The target is an archaeal protein containing an ArnR1-like winged helix-turn-helix domain. Its binding site is mostly helical, with some adjoining loops.

Target sequence: MSEPSFSVDASVLIGEGGVKLLIALRMGATTIEEVARLSGLNERVARAKFNTLQELGLVKEKEGRITLSSKGKTILEEVILECLRT

The starting design is a 91-residue minibinder that meets this site with its first two helices.

Starting sequence: ERREKIKRQLELIKQSIEAIEDLIDRAKERFPDLSPEERERIRRGKRFLFDILKTAIVNEQRYLFENEDHVDEEIRELFQDALDALNRLRQ

This is the structural model for those sequences.
Amino acid sequence: MSEPSFSVDASVLIGEGGVKLLIALRMGATTIEEVARLSGLNERVARAKFNTLQELGLVKEKEGRITLSSKGKTILEEVILECLRT
Amino acid sequence: ERREKIKRQLELIKQSIEAIEDLIDRAKERFPDLSPEERERIRRGKRFLFDILKTAIVNEQRYLFENEDHVDEEIRELFQDALDALNRLRQ
């Protein structure tokens, strides 16, 4: 008998735009403008994706600077490996 | 200040490409006998990551041309270094 389970799958909420944003932060973006430029996302889309990822605890904003959280760094590595998995 | 931030971003782009290349190399070493389906998934994943990194380099280059009267030789060399790393990733 299988157990019922709930899971919130961050990869469903991340999507391609979320991956692009996380990679932009890894590449040194610290503002939404820089995220948009490095990722190719529109600034409004980038802000919306950032807010979603912030609710998931993957990114943070402090004193006007945005960065990956520790959880965000881990999830990004997992997503990159998932893109490459065999 | 602004120039130095751009240089640091280009260095981080190169480093990010190299880190992804390392992850790809590690994945290949763990699975030496890949099925055709597995090889195709890796190819698609590499293309997705390649396109993201290429977009970053191209957009940063365009930004500098639109916002600077002169892009000096050091910045041009950093762009070339990032492009060289990107091209190695494609192979």
């Amino acid at each position: 008998m299988s157990e019922p389970s709930f899971s919130v799958d961050a990869s469903v909420l991340i999507g391609e735009g979320g991956v692009k944003l996380l990679i932009a932060l890894r590449m040194g973006a610290t503002t939404i403008e820089e995220v948009a430029r490095l990722s190719g996302l529109n600034e409004r889309v980038a802000r919306a994706k950032f807010n979603t990822l912030q609710e998931l605890g993957l990114v943070k904003e402090k004193e006007g600077r945005i960065t990956l959280s520790s959880k965000g760094k881990t999830i990004l590595e997992e997503v990159i490996l998932e893109c490459l998995r065999t | 200040e602004r120039r130095e931030k751009i240089k640091r971003q280009l260095e981080l782009i190169k480093q990010s490409i190299e880190a992804i290349e390392d992850l790809i190399d590690r994945a290949k070493e763990r699975f030496p006998d890949l099925s055709p389906e597995e090889r195709e998934r890796i190819r698609r994943g590499k293309r997705f990551l390649f396109d993201i990194l290429k977009t970053a380099i191209v957009n940063e280059q365009r930004y500098l041309f639109e916002n600077e009267d002169h892009v000096d030789e050091e910045i041009r060399e950093l762009f070339q270094d990032a492009l060289d790393a990107l091209n190695r990733l494609r192979q």

All structures and binding effects here are computed, not measured. Each step mutates the current lead, meaning the best binder so far, and is compared with it.

## Step 1

What follows from Q to F at position 9, N to Y at 59 and Y to D at 63?

Prediction: Binding is far weaker, and no reliable complex emerges. Binder N59 and Y63 normally lie against target R37, with N59 hydrogen bonding to its backbone. Disturbing them may be costly, but the mutations cannot be separated.

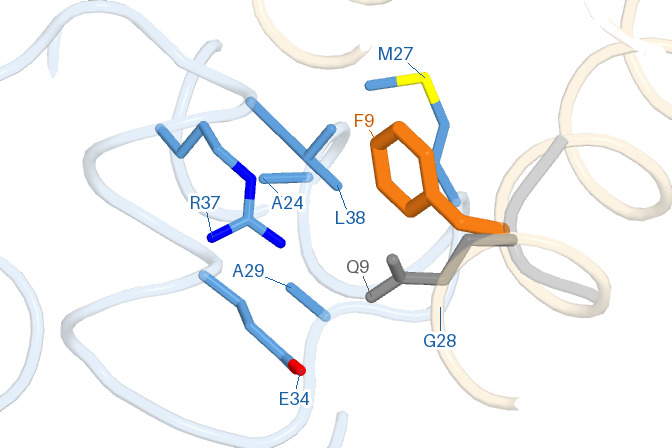
Q to F at position 9, overlaid on the earlier pose near target M27, G28 and E34, with the old side chain gray, the new one orange and target residues blue. Here and below, any dashes link polar atoms that lie close in one sampled model; a bond that most other predictions lack is treated as absent in the text.

## Step 2

How does the binder fare with K to R at positions 5 and 46, plus E to R at 60?

Prediction: The calculation strongly disfavors it and finds no dependable pose. Binder E60 forms a salt bridge with target R37, so arginine here could turn attraction into repulsion, though it is not tested alone.

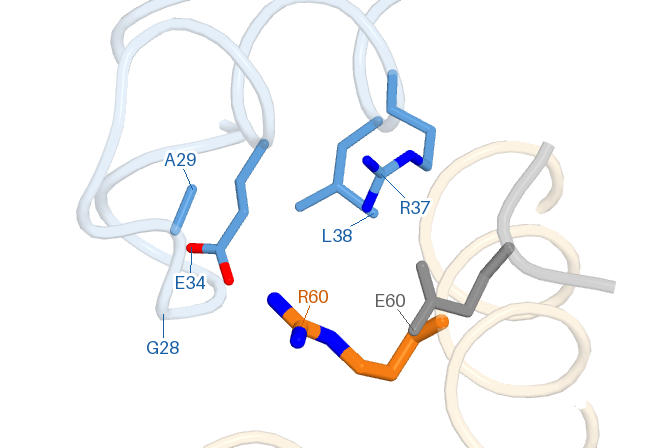
E to R at position 60, near target E34, R37 and L38.

## Step 3

What does S to T at position 16, in helix 1, do?

Prediction: Binding is much stronger, and this becomes the current lead. Serine only grazes target R26 and M27. Threonine packs against both and hydrogen bonds to R26, including its backbone. The added methyl probably fills space and helps orient the hydroxyl. Elsewhere, binder L23 reaches target E77, while binder K5 loses its hydrogen bond to target T30.

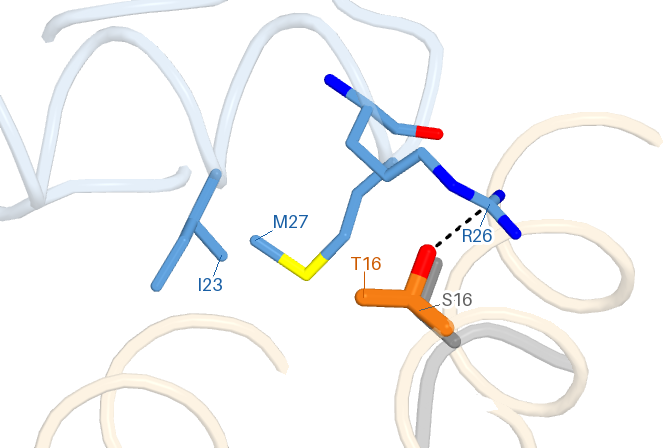
S to T at position 16, beside target I23, R26 and M27.

## Step 4

Does I to L at position 52, in helix 2, matter?

Prediction: The variant ranks worse. Both isomers pack against target K20 and I23, so the contacts do not explain the drop. Isoleucine's branch near the backbone may simply fit better.

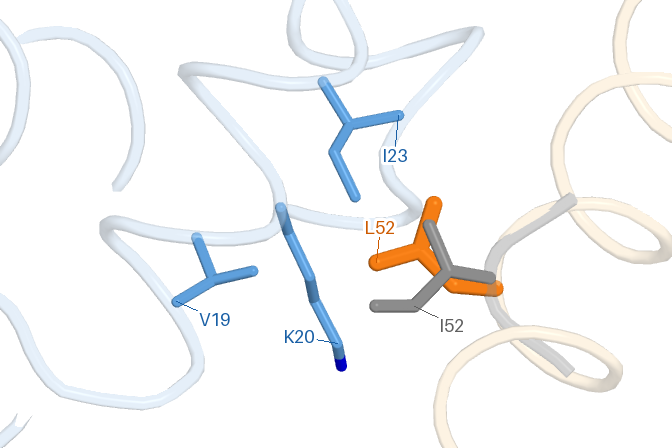
I to L at position 52, beside target V19, K20 and I23.

## Step 5

What about R to K at position 41, G to N at 45 and T to R at 55?

Prediction: The set is expected to hurt badly. Binder residue 41 shifts from target R85 to T86, and 55 stays peripheral. Binder N45 gains a hydrogen bond to the backbone of target C83, but binder F48 and L49 lose packing on target C83 and L84, respectively. Filling the space beside glycine may displace these hydrophobic neighbors.

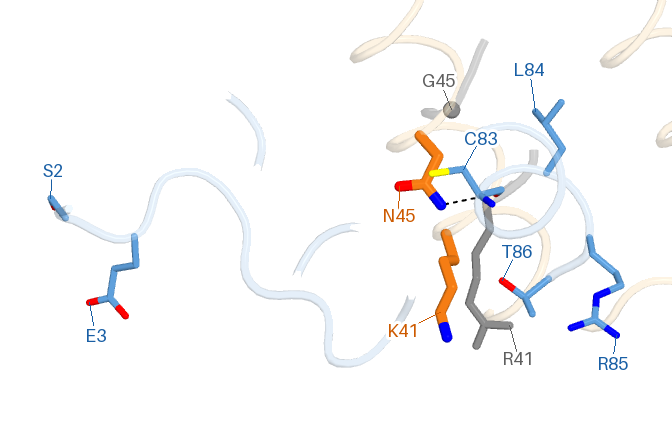
R to K at position 41 and G to N at 45, near target C83, L84, R85 and T86.

## Step 6

What comes of A to T at position 19, L to N at 49 and I to W at 52?

Prediction: The design ranks far worse, with no credible docking. Binder L49 covers target I80 and L84, a greasy surface ill suited to asparagine, and tryptophan may crowd target K20 and I23. Either could contribute.

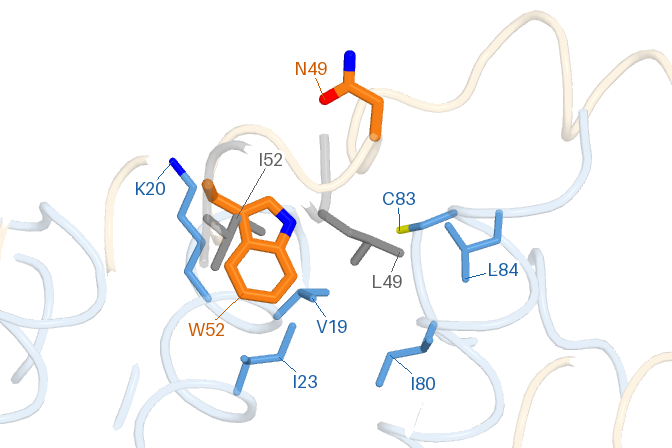
I to W at position 52 and L to N at 49, near target K20, I23, I80 and L84.

## Step 7

How does T to I at position 16 compare?

Prediction: Binding is much weaker. Isoleucine still packs on target R26, but loses the hydrogen bonds to it and the packing on target M27. Gains at binder K5 and L49 do not compensate. With step 3, this suggests the position needs both a hydroxyl and a compact branch.

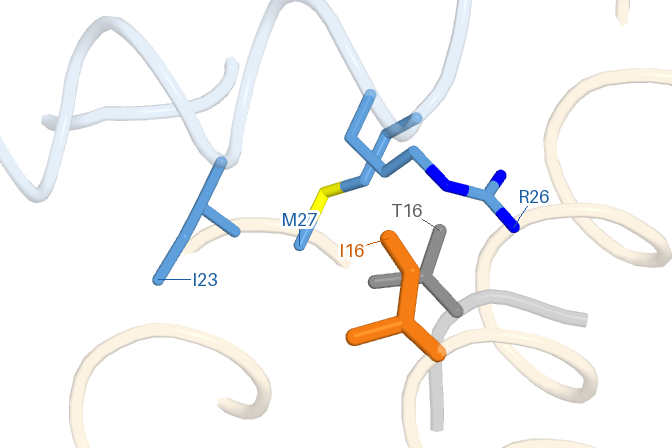
T to I at position 16, beside target I23, R26 and M27.

## Step 8

What is the effect of I to V at position 13, F to M at 48 and A to Q at 56?

Prediction: They are expected to destabilize the complex severely, leaving its geometry uncertain. Binder I13 and A56 both pack on target M27, and A56 also makes a backbone-to-backbone hydrogen bond with target L38. Glutamine may not fit so close, though lost packing at 13 or 48 could also matter.

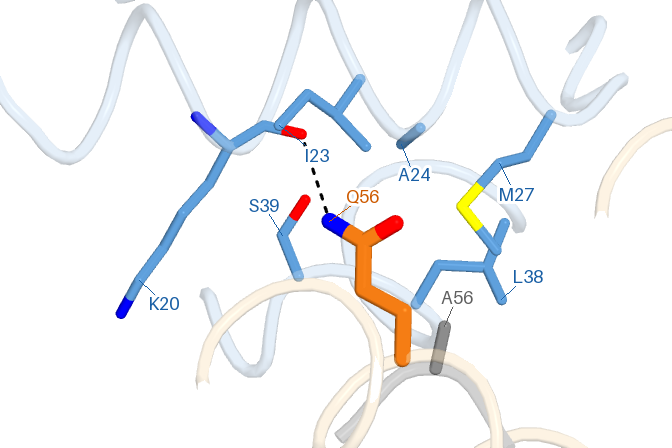
A to Q at position 56, near target M27, L38 and S39.

## Step 9

What happens with R to Q at position 41 and F to Q at 48?

Prediction: The pair is heavily disfavored by the calculation. Binder R41 packs on target R85, and binder F48 on target E16, V19 and C83. Both glutamines merely brush the surface. Losing the broad aromatic ring is a plausible cause, but is not isolated here.

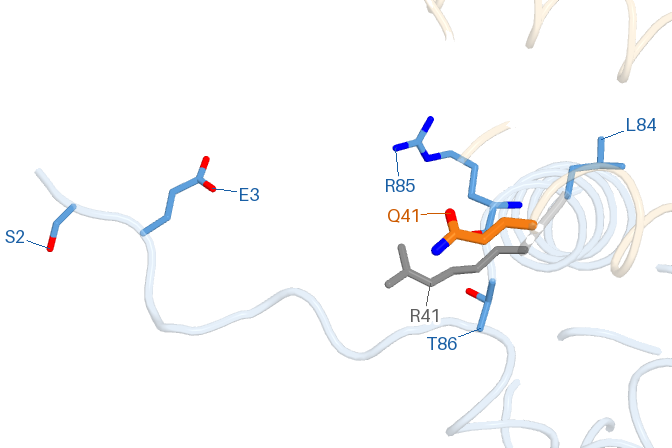
R to Q at position 41, near target L84, R85 and T86.

## Step 10

Where do T to W at position 16, L to W at 49 and I to L at 52 leave the design?

Prediction: It ranks far worse and cannot be placed reliably. Binder residue 16 loses the hydroxyl that suits target R26, and both tryptophans may overfill packed sites. Leucine at 52 is already unfavorable alone.

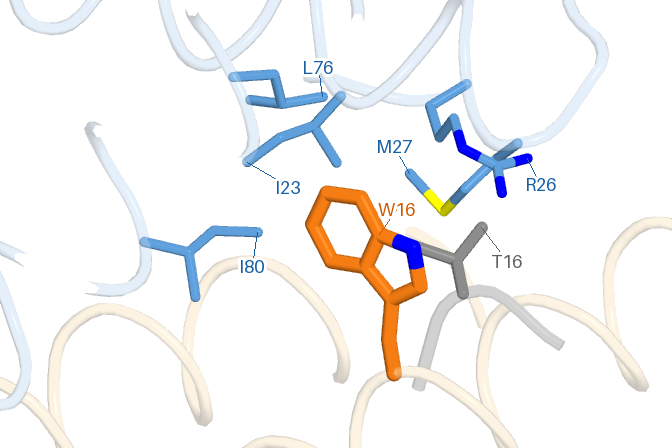
T to W at position 16, near target I23, R26 and M27.

## Step 11

What does I to L at position 20, in helix 1, change?

Prediction: Binding is weaker. Either side chain packs on target I80, but binder T16 loses its hydrogen bond to the backbone of target R26. Binder K5 and Q9 gain hydrogen bonds to target T30 and G28, respectively, so the helix may shift at the expense of a more valuable contact.

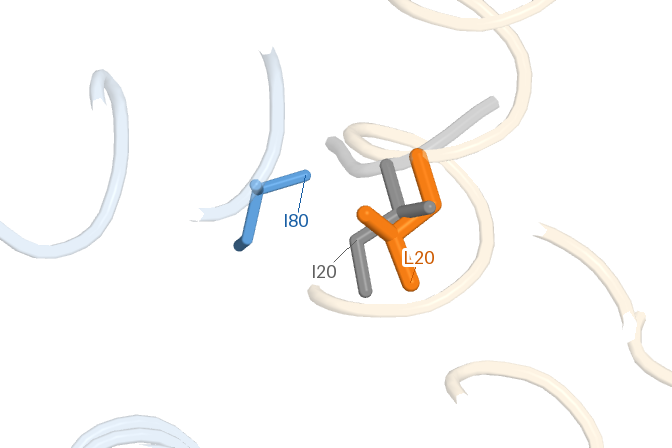
I to L at position 20, beside target I80.

## Step 12

How is F to L at position 48 received?

Prediction: The calculation disfavors it. Leucine keeps contact with target E16 but no longer packs on V19 or C83. Like the glutamine of step 9, it seems unable to span the patch that the ring covers.

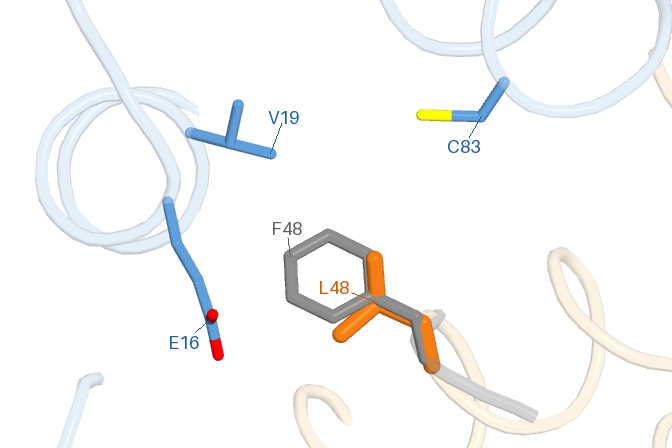
F to L at position 48, beside target E16, V19 and C83.

## Step 13

What results from K to R at position 5 and Q to L at 9?

Prediction: The pair is expected to stabilize the complex and is carried forward. Binder R5 keeps the salt bridge to target E34 and adds hydrogen bonds to target T30 and the G28 backbone, as its forked, donor-rich tip allows. Binder L9 packs on G28, which glutamine only skims. Either mutation may drive the gain, and arginine at 5 now looks an unlikely culprit in step 2.

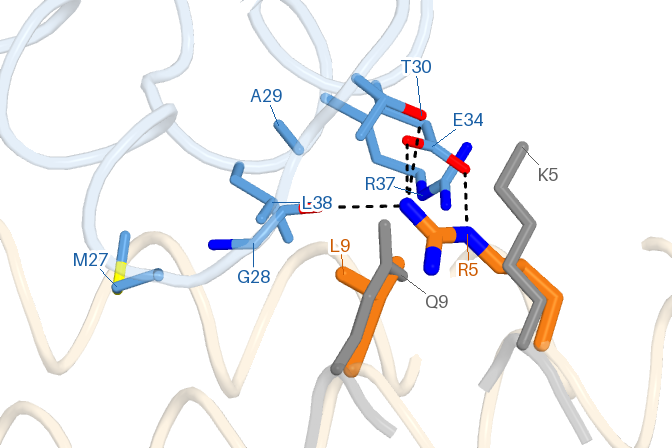
Q to L at position 9 and K to R at 5, near target G28, T30 and E34.

## Step 14

What about L to M at position 23, R to S at 41 and K to I at 46?

Prediction: This variant ranks better and becomes the current lead. Binder M23 packs on target E77, I80 and L81, just as leucine does, while 41 and 46 stay marginal. Binder T16 recovers packing on target R26 that lapses in step 13. Flexible methionine may settle more comfortably, but the contacts single out no cause.

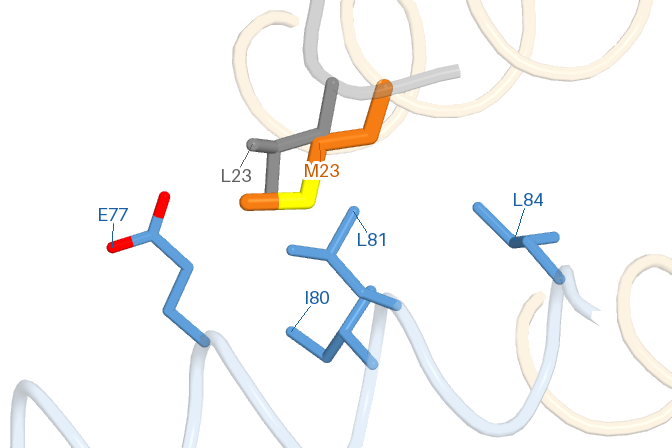
L to M at position 23, beside target E77, I80 and L81.

## Step 15

How do T to L at position 16, A to I at 27 and E to A at 38 perform?

Prediction: Binding is far weaker, with no trustworthy arrangement. Leucine's side chain cannot hydrogen bond to target R26, echoing step 7. Added bulk near target L84 and loss of binder E38's packing on target T86 may also contribute.

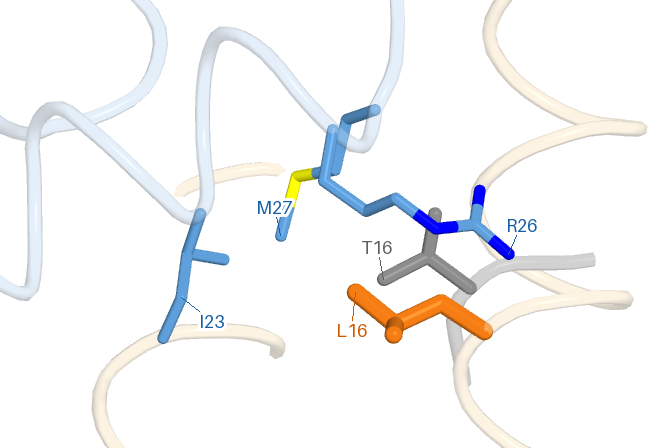
T to L at position 16, near target I23, R26 and M27.

## Step 16

What follows from I to L at position 52 with A to L at 56?

Prediction: Together they are expected to hurt greatly, and the pose is unresolved. A larger residue at 56 could push the binder off target M27 and L38, but the change at 52 confounds that reading.

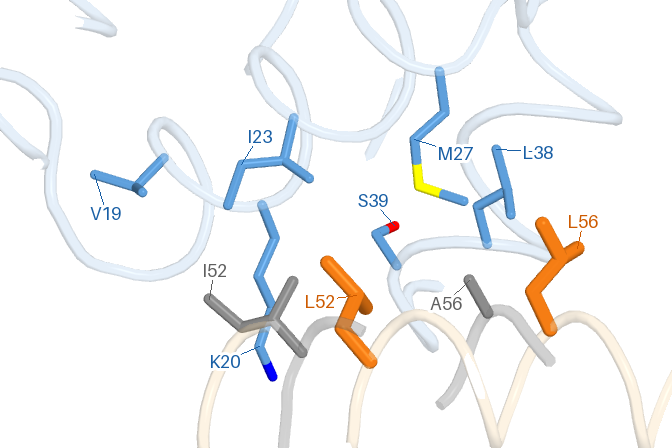
A to L at position 56 and I to L at 52, near target K20, I23, M27 and L38.

## Step 17

What does I to L at position 52 do alone in the current lead?

Prediction: It ranks far worse and yields no convincing complex. The penalty exceeds that of step 4, so the fit against target K20 and I23 appears to depend on the rest of the binder. Step 16 therefore cannot establish a cost for leucine at 56.

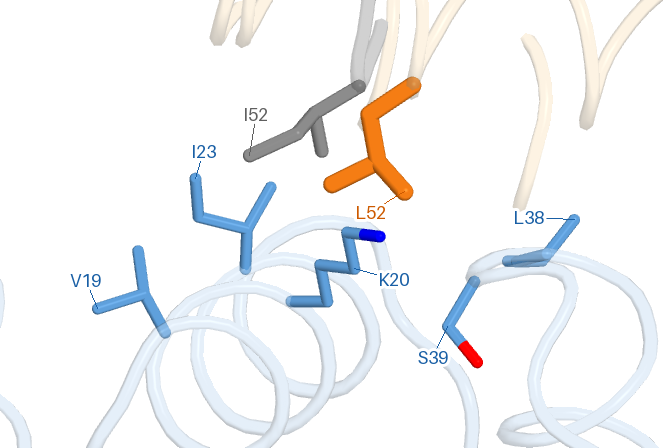
I to L at position 52, overlaid on the earlier pose near target V19, K20 and I23.

## What the target wants

The best design comes from step 14 and also carries the mutations of steps 3 and 13. It ranks far better than the start, with a confidently predicted interface.

Final sequence: ERRERIKRLLELIKQTIEAIEDMIDRAKERFPDLSPEERESIRRGIRFLFDILKTAIVNEQRYLFENEDHVDEEIRELFQDALDALNRLRQ

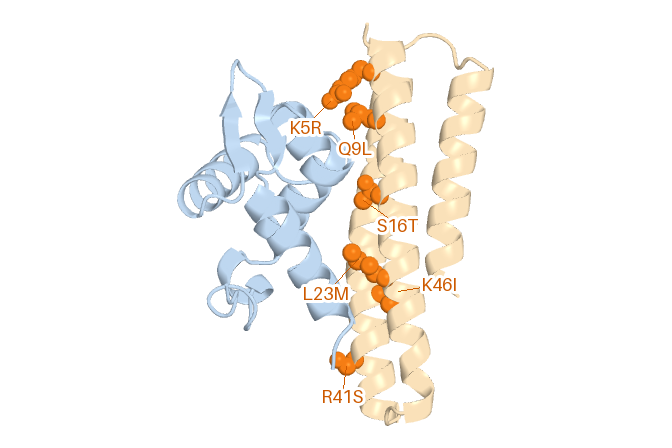
The final complex, with the target pale blue, the binder pale orange and side chains that differ from the start as orange spheres.

The predictions favor threonine at binder position 16, whose small, branched, polar side chain suits target R26 and M27. They favor shape-matched hydrophobes: isoleucine at 20 against target I80, phenylalanine at 48 across target E16, V19 and C83, and isoleucine at 52 against target K20 and I23.

Support from combined mutations is less direct. It points to arginine at 5 and leucine at 9 by the target's G28 loop, methionine at 23, and leucine at 49 over target I80 and L84. It also suggests keeping G45 and A56 small and retaining binder N59, E60 and Y63 around target R37.

The calculations argue against purely hydrophobic replacements at 16 and against leucine at 20, 48 or 52, however conservative it looks. More tentatively, they discourage polar residues on the hydrophobic patches and a positive charge facing target R37.